# Reviewing a minibinder against a DUF2383 domain-containing protein

The binder covers a methionine-rich helical surface, edged with charged side chains and ending in a loop, on a bacterial DUF2383 domain-containing protein. All structures and binding effects described here are computed, not measured.

Target sequence: MEEHTISLLKECSSGCKMAMRTIQQVREYARDEKLERLLDAYEKKHRDLEKSTIQLLEHYNKKDEEPGKMAEFMAKMDIEMKMLVHADSHQIAKLMMDGCNMGIQALSEKINQYTEASKESLDIAKKIVKAEEDFMAEMKEFL

Starting binder, 82 residues: NDDDDEEEEQEEEVERKFEKAQEILLREGKEFVLDAKKEINEELSDLSEDARIAILAEIVDTLKGIIRIALPKIYEILRSLN

In silico complex, binder last:
């Protein structure tokens, strides 16, 4: 159903934007070369997946979706304050894993809810979940 | 029409003020965390660094909770005044 497809794609778009902005926010604090490369790689991964999401939304004359303003502010504040307390790879890994877990849960719930979404939209959503799972796994070594 | 335009302008003004309130809370919250860090490092210098970090982390979590509760209330006040 078109309604399910649009709703799922908007969740994908807002989730990718949140992930990219979260990664960008911690990027300046990364000092470990491998962590820097992982952050850059997963920012690019989310950027590419959002581009695919936006292209599909254009077929329905819809635009990308911003994260909720309240949710984005709270995430930004949480990260900025925690970096003031302690700014190292361990803290970055904890913050990234928390974000990945939240993203996996939120998007997986929408995948299950929007059962009539197009195959293309479901495939993109599942690729985002996979990227979040892989990113979380990569962060474990920095704990 | 005029009614739609006036309502939209009122919503934009509320949003602008809400964004300003968020900026104030973020700025003041960060200053509070920095001040707390300085005081804890000075007054609890006999604790390990890990212990002082743990105390500060709890303070940050508490402040986050206070702000999470305050923001919807602030938004409601701003809407009721405009």
């Amino acid at each position: 159903m078109e309604e399910h497809t649009i709703s799922l794609l908007k969740e994908c778009s807002s989730g990718c934007k949140m992930a990219m902005r979260t990664i960008q926010q911690v990027r300046e604090y990364a000092r470990d070369e491998k962590l820097e490369r992982l952050l850059d790689a997963y920012e690019k991964k989310h950027r590419d997946l959002e581009k695919s999401t936006i292209q599909l939304l254009e077929h329905y004359n819809k635009k990308d979706e911003e994260p909720g303003k309240m949710a984005e502010f709270m995430a930004k504040m949480d990260i900025e304050m925690k970096m003031l307390v302690h700014a190292d790879s361990h803290q970055i890994a904890k913050l990234m894993m928390d974000g990945c877990n939240m993203g996996i849960q939120a998007l997986s719930e929408k995948i299950n809810q929007y059962t009539e979404a197009s195959k293309e939209s479901l495939d993109i959503a599942k690729k985002i979940v996979k990227a979040e799972e892989d990113f979380m796994a990569e962060m474990k070594e920095f704990l | 029409n005029d009614d739609d335009d006036e309502e939209e302008e009122q919503e934009e003004e509320v949003e602008r003020k809400f964004e300003k309130a968020q900026e104030i809370l973020l700025r003041e919250g960060k200053e509070f965390v920095l001040d707390a860090k300085k005081e804890i490092n000075e007054e609890l210098s006999d604790l390990s660094e890990d212990a002082r970090i743990a105390i500060l982390a709890e303070i940050v979590d508490t402040l986050k909770g206070i702000i999470r509760i305050a923001l919807p209330k602030i938004y409601e006040i701003l809407r009721s005044l405009n």

Binder helices 1 and 2 lie across the target's M70, F73, M74, M77, M81, L84 and V85. They also reach its charged D78, E80 and K82 and its loop residue H86. Each design is compared with the parent sequence, meaning the best so far.

## 1. K30->M/K64->D

K30->M/K64->D is predicted to impair binding. The lysines, one on each helix, form salt bridges with target E80 and D78. Both bridges disappear and the binder shifts, setting M30 against target F73, K76 and M77, and D64 against M74.

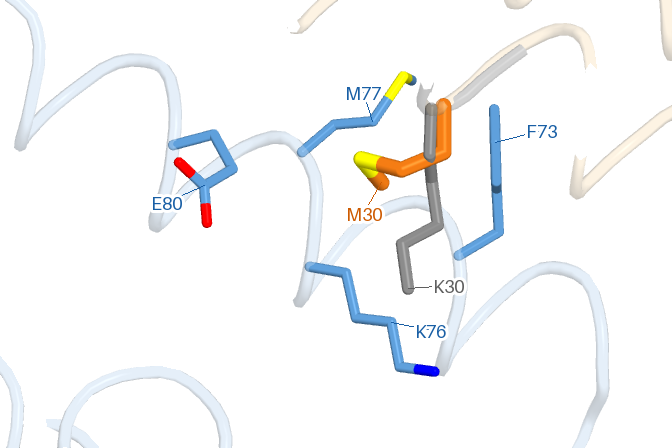
K30->M near target F73, K76, M77 and E80, with the old binder overlaid on the new pose (old side chain gray, new orange, target blue). In every panel, a dashed line is a polar contact in that particular model; a bond that most other predictions lack is treated as absent in the text.

## 2. L26->E/I53->A

L26->E/I53->A is a far poorer predicted binder. In the parent sequence, L26 rests on target F73 and M77, and I53 on H86. The variant cannot be placed reliably, but a charge facing those nonpolar side chains is plausibly costly.

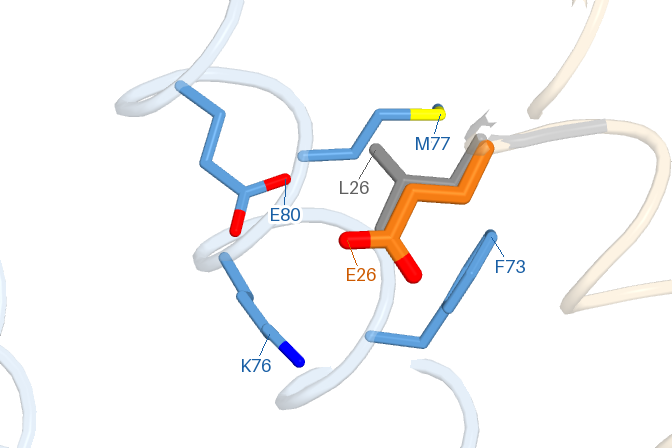
L26->E with target F73, K76, M77 and E80.

## 3. K30->E/L56->F

For K30->E/L56->F, the predicted effect is strongly negative. No dependable complex emerges. Glutamate may repel target E80, the former partner of K30, while phenylalanine may crowd the spot where L56 meets target V85.

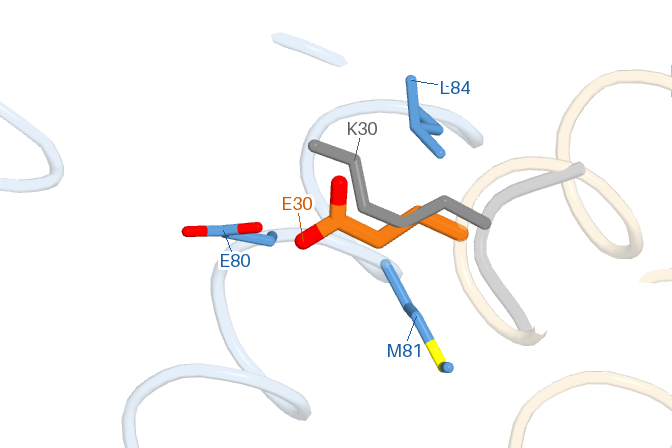
K30->E overlaid on the earlier pose, beside target E80, M81 and L84.

## 4. I53->Q/L71->Q

I53->Q/L71->Q leaves predicted binding about the same, and is not kept. On helix 2, Q53 retains target H86 and adds V85. Q71 still lies against target M70 and F73 and hydrogen-bonds to the M70 backbone. Glutamine seems long enough to preserve the packing at both positions.

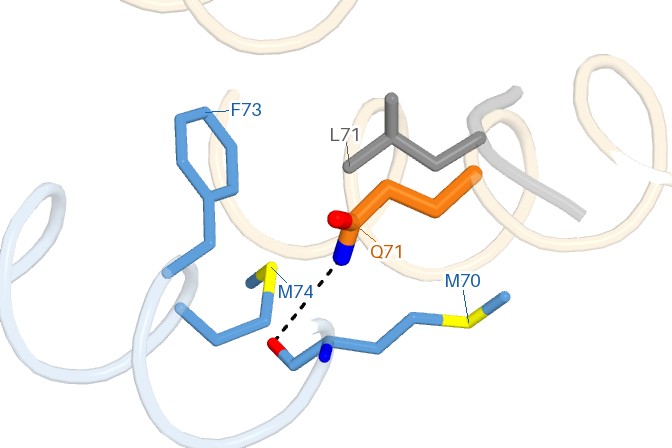
L71->Q with target M70, F73 and M74.

## 5. Q22->M/L25->H

Q22->M/L25->H is predicted to improve binding and becomes the parent sequence. On helix 1, M22 meets target F73 as glutamine did, and H25 grazes that ring where leucine had no stable contact. Nonpolar methionine may suit the aromatic surface better, though either mutation could be responsible.

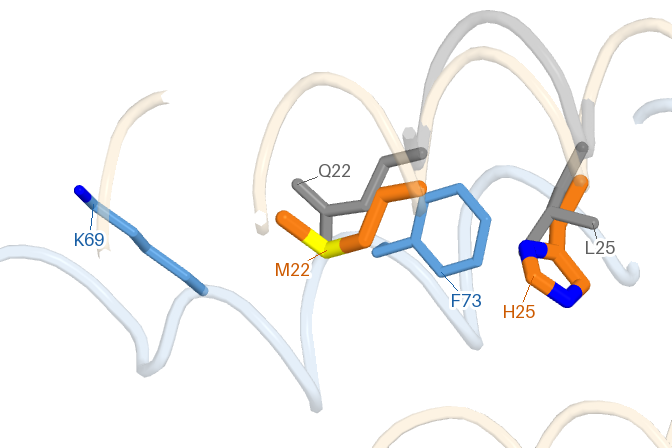
Q22->M/L25->H with target K69 and F73.

## 6. G29->F/I67->W

G29->F/I67->W is expected to reduce affinity sharply. Glycine only brushes target M81, whereas F29 presses on M77 and M81; W67 keeps isoleucine's contact with target M77. Meanwhile, binder D61 loses its salt bridge to K82 and binder L63 leaves M81, suggesting that the added bulk displaces helix 2.

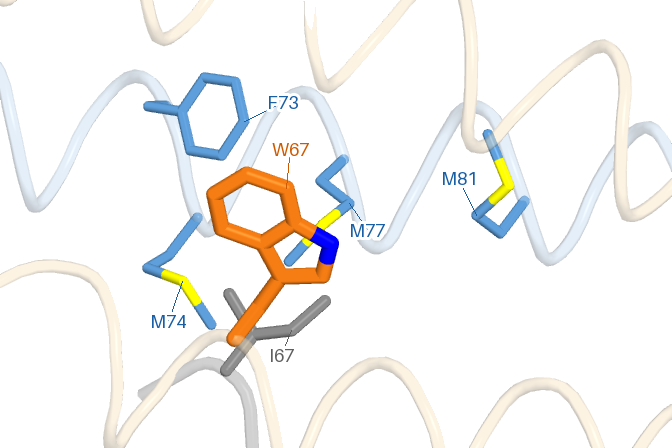
I67->W with target F73, M74, M77 and M81.

## 7. E49->K/L56->F

With E49->K/L56->F, the design is predicted to bind far worse. Its placement is uncertain. In the parent sequence, E49 scarcely reaches target H86, while L56 sits on V85. This second setback involving F56 hints at too little room for a ring, although that mutation is not tested alone.

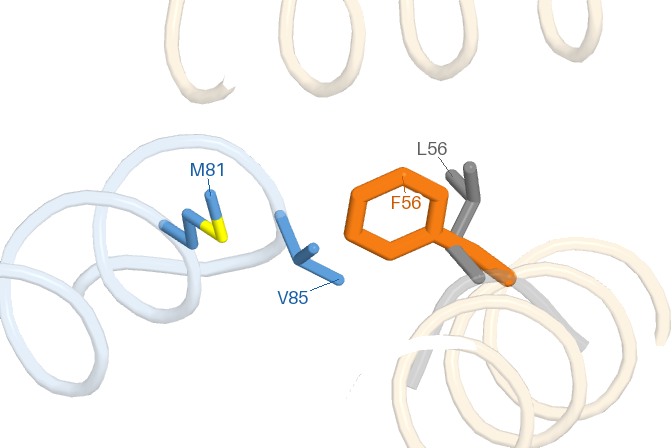
L56->F overlaid on the earlier pose, beside target M81 and V85.

## 8. R68->Q/L71->A

R68->Q/L71->A gives a much poorer predicted binder. Q68 keeps arginine's contact with target M74, but A71 holds only M70, apparently too short to reach F73. Binder V33 also loses target M81, and the bridge from binder D61 to K82 breaks.

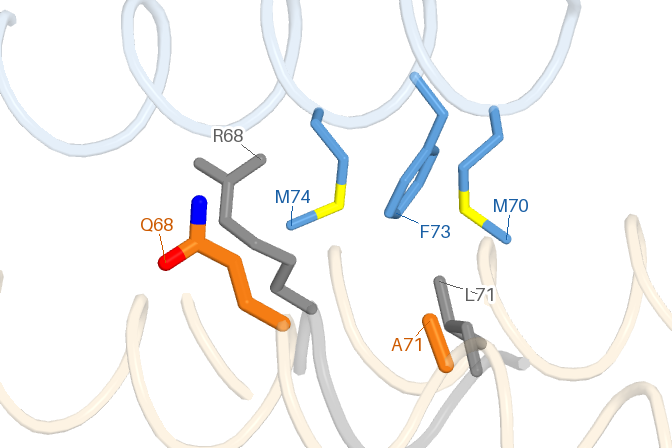
R68->Q/L71->A with target M70, F73 and M74.

## 9. A57->S/K73->E

The predicted effect of A57->S/K73->E is positive, and both helix 2 mutations carry forward. S57 skims target V85, as alanine did, and now K82 too. Binder position 73 has no lasting target contact before or after. The contacts do not explain the gain.

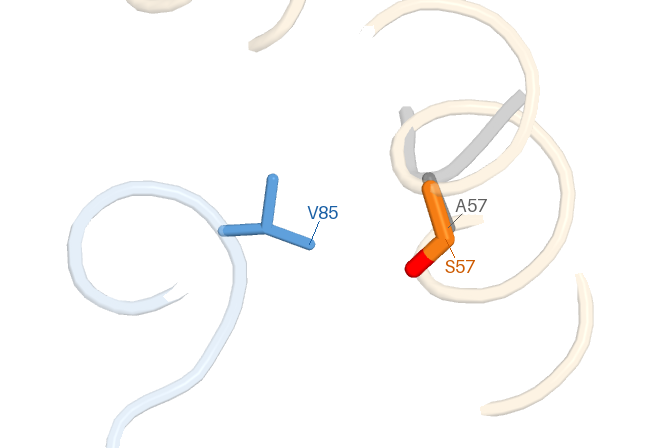
A57->S with target V85.

## 10. L26->T/I53->T

L26->T/I53->T is predicted to impair binding severely. L26 spans target F73, M77 and E80, while the shorter T26 reaches only F73. T53 preserves the contact with target H86, so lost packing at position 26 is the likelier cause.

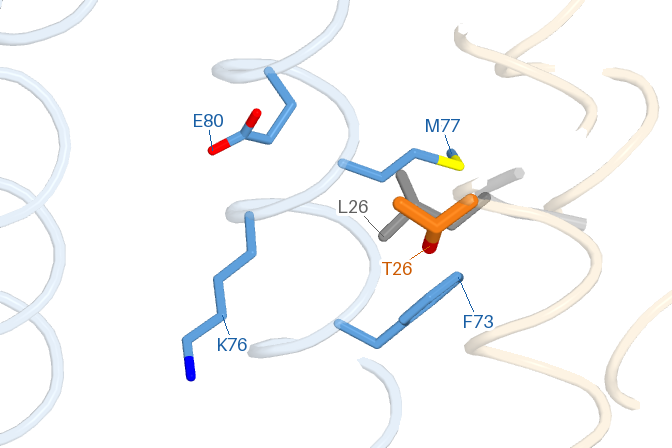
L26->T with target F73, K76, M77 and E80.

## 11. E19->Y/K30->Y

E19->Y/K30->Y is expected to reduce affinity greatly. In the parent sequence, these helix 1 residues form salt bridges with target K69 and E80, respectively. Neutral tyrosines can supply neither, which may be why no convincing arrangement is found.

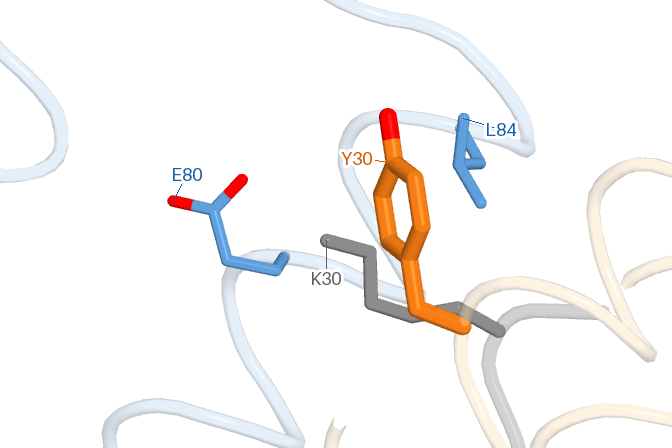
K30->Y with target E80 and L84.

## 12. E19->D/R68->A

The predicted effect of E19->D/R68->A is roughly neutral, so the parent sequence stays. D19 maintains the salt bridge to target K69, and A68 still touches M74. Shorter side chains appear adequate for both roles.

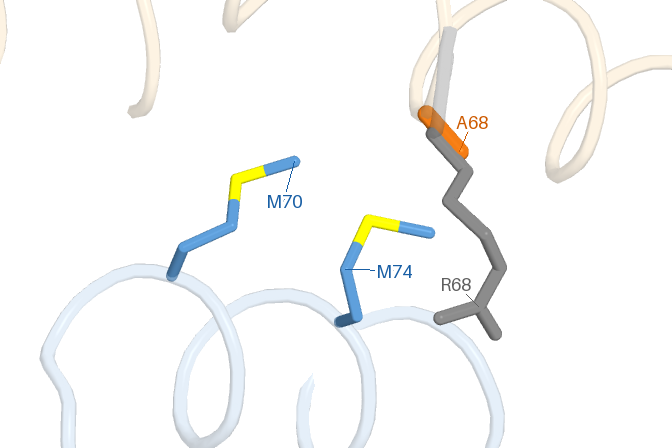
R68->A with target M70 and M74.

## 13. L63->K/L71->F

L63->K/L71->F is predicted to bind much worse. K63 stays against target M81, probably bringing a charge into nonpolar surroundings. F71 keeps target M70 but loses F73, as alanine did, so shape may matter more than size there.

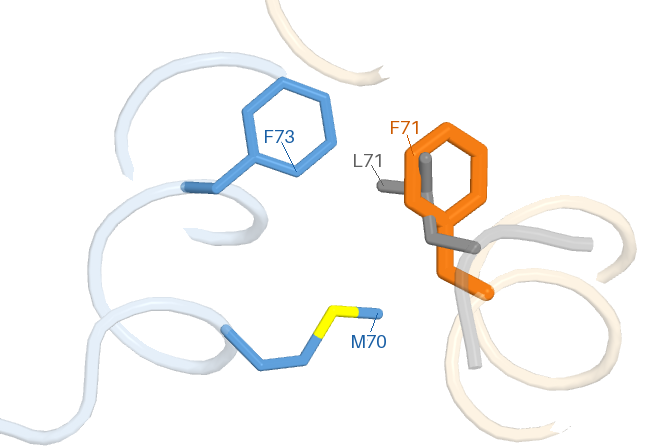
L71->F with target M70 and F73.

## 14. K64->N/P72->L

K64->N/P72->L is expected to enhance affinity, and both mutations join the parent sequence. N64 trades a salt bridge with target D78 for a hydrogen bond, keeps M77, gives up M74 and removes a positive charge near K82. L72 takes over proline's contact with target M70, which binder R68 now also reaches. Less repulsion, a more regular helix 2 without proline, or both could account for the gain.

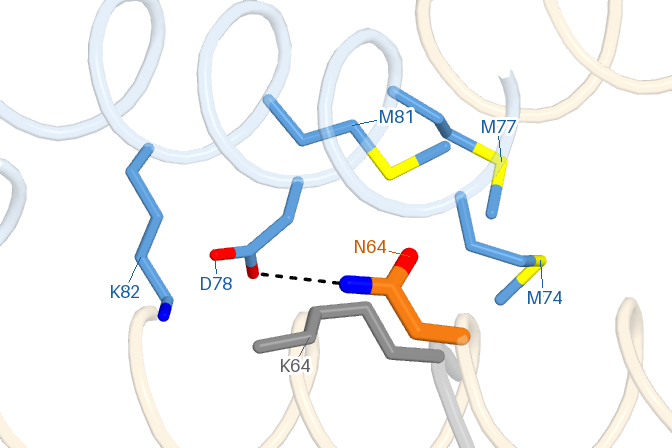
K64->N with target M74, M77, D78, M81 and K82.

## 15. E19->P/L26->Q

E19->P/L26->Q has a strongly negative predicted effect. With no trustworthy structure, the reasons are tentative. Proline cannot form the salt bridge to target K69 and may distort helix 1, while glutamine puts a polar group where leucine covers target F73 and M77.

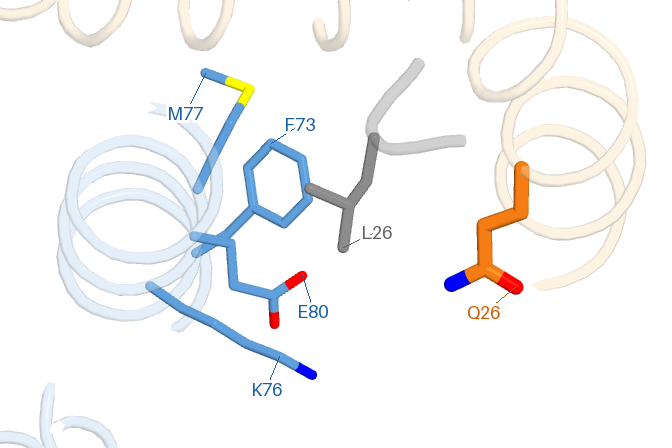
L26->Q overlaid on the earlier pose, beside target F73, K76, M77 and E80.

## 16. L26->Y/V33->I

L26->Y/V33->I is a poorer predicted binder. Y26 keeps leucine's partners and adds target K76, but I33 retains only M81, losing L84. Binder K30 now touches target E80 without a salt bridge, perhaps because the tyrosine ring intrudes.

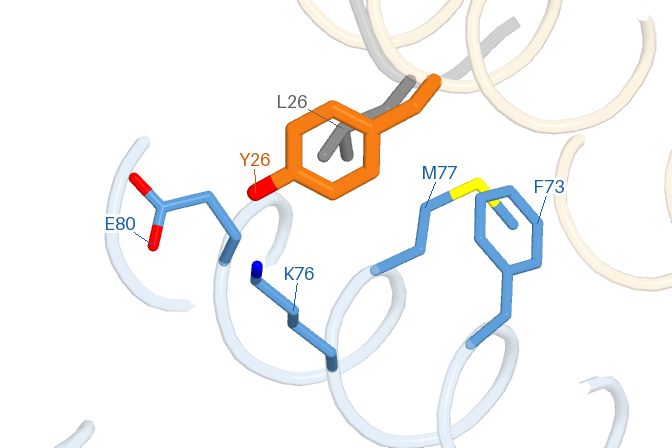
L26->Y with target F73, K76, M77 and E80.

## 17. M22->F/D61->Y

M22->F/D61->Y is predicted to impair binding heavily. The complex has no reliable geometry. Tyrosine removes a like charge near target D78 but forfeits the salt bridge to K82, and rigid phenylalanine may fit target F73 less well than flexible methionine.

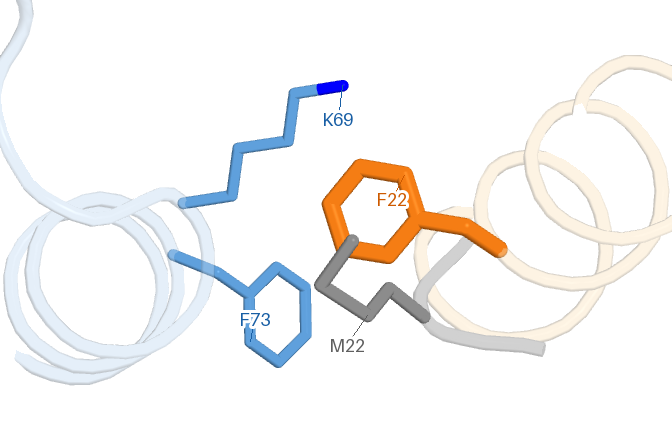
M22->F overlaid on the earlier pose, beside target K69 and F73.

## What the predictions favor

Design 14 is the best overall and a far better predicted binder than the start. It carries Q22->M/L25->H/A57->S/K64->N/P72->L/K73->E.

Final sequence: NDDDDEEEEQEEEVERKFEKAMEIHLREGKEFVLDAKKEINEELSDLSEDARIAILSEIVDTLNGIIRIALLEIYEILRSLN

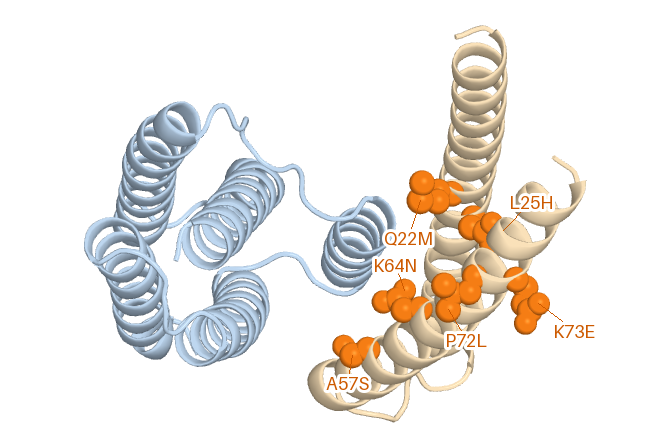
The final complex, with the target pale blue, the binder pale orange and side chains that differ from the start as orange spheres.

Because all mutations come in pairs, preferences at single positions are inferences. The predictions favor medium-sized nonpolar side chains along the target's hydrophobic strip. On helix 1, M22 and L26 cover target F73, with L26 extending to M77, while V33 and L34 meet target L84. On helix 2, L56 meets target V85, V60 and L63 meet target M81, I67 meets target M77, and L71 and L72 cover target M70. Position 71 does best when it also reaches target F73, as leucine and glutamine do.

Around this core, the predictions favor complementary polar groups: an acid at binder position 19 for target K69, lysine at 30 for E80, aspartate at 61 for K82, and neutral asparagine at 64, near the oppositely charged D78 and K82. Binder K37 hydrogen-bonds to the target backbone at L84 and V85, though it is never varied. Glutamine at 53 and alanine at 68 appear tolerated.

The predictions argue against polar or charged replacements at 26 and 63, aromatic rings at 22, 26, 29, 56, 67 and 71, and giving up the salt bridges to target K69, E80 and K82.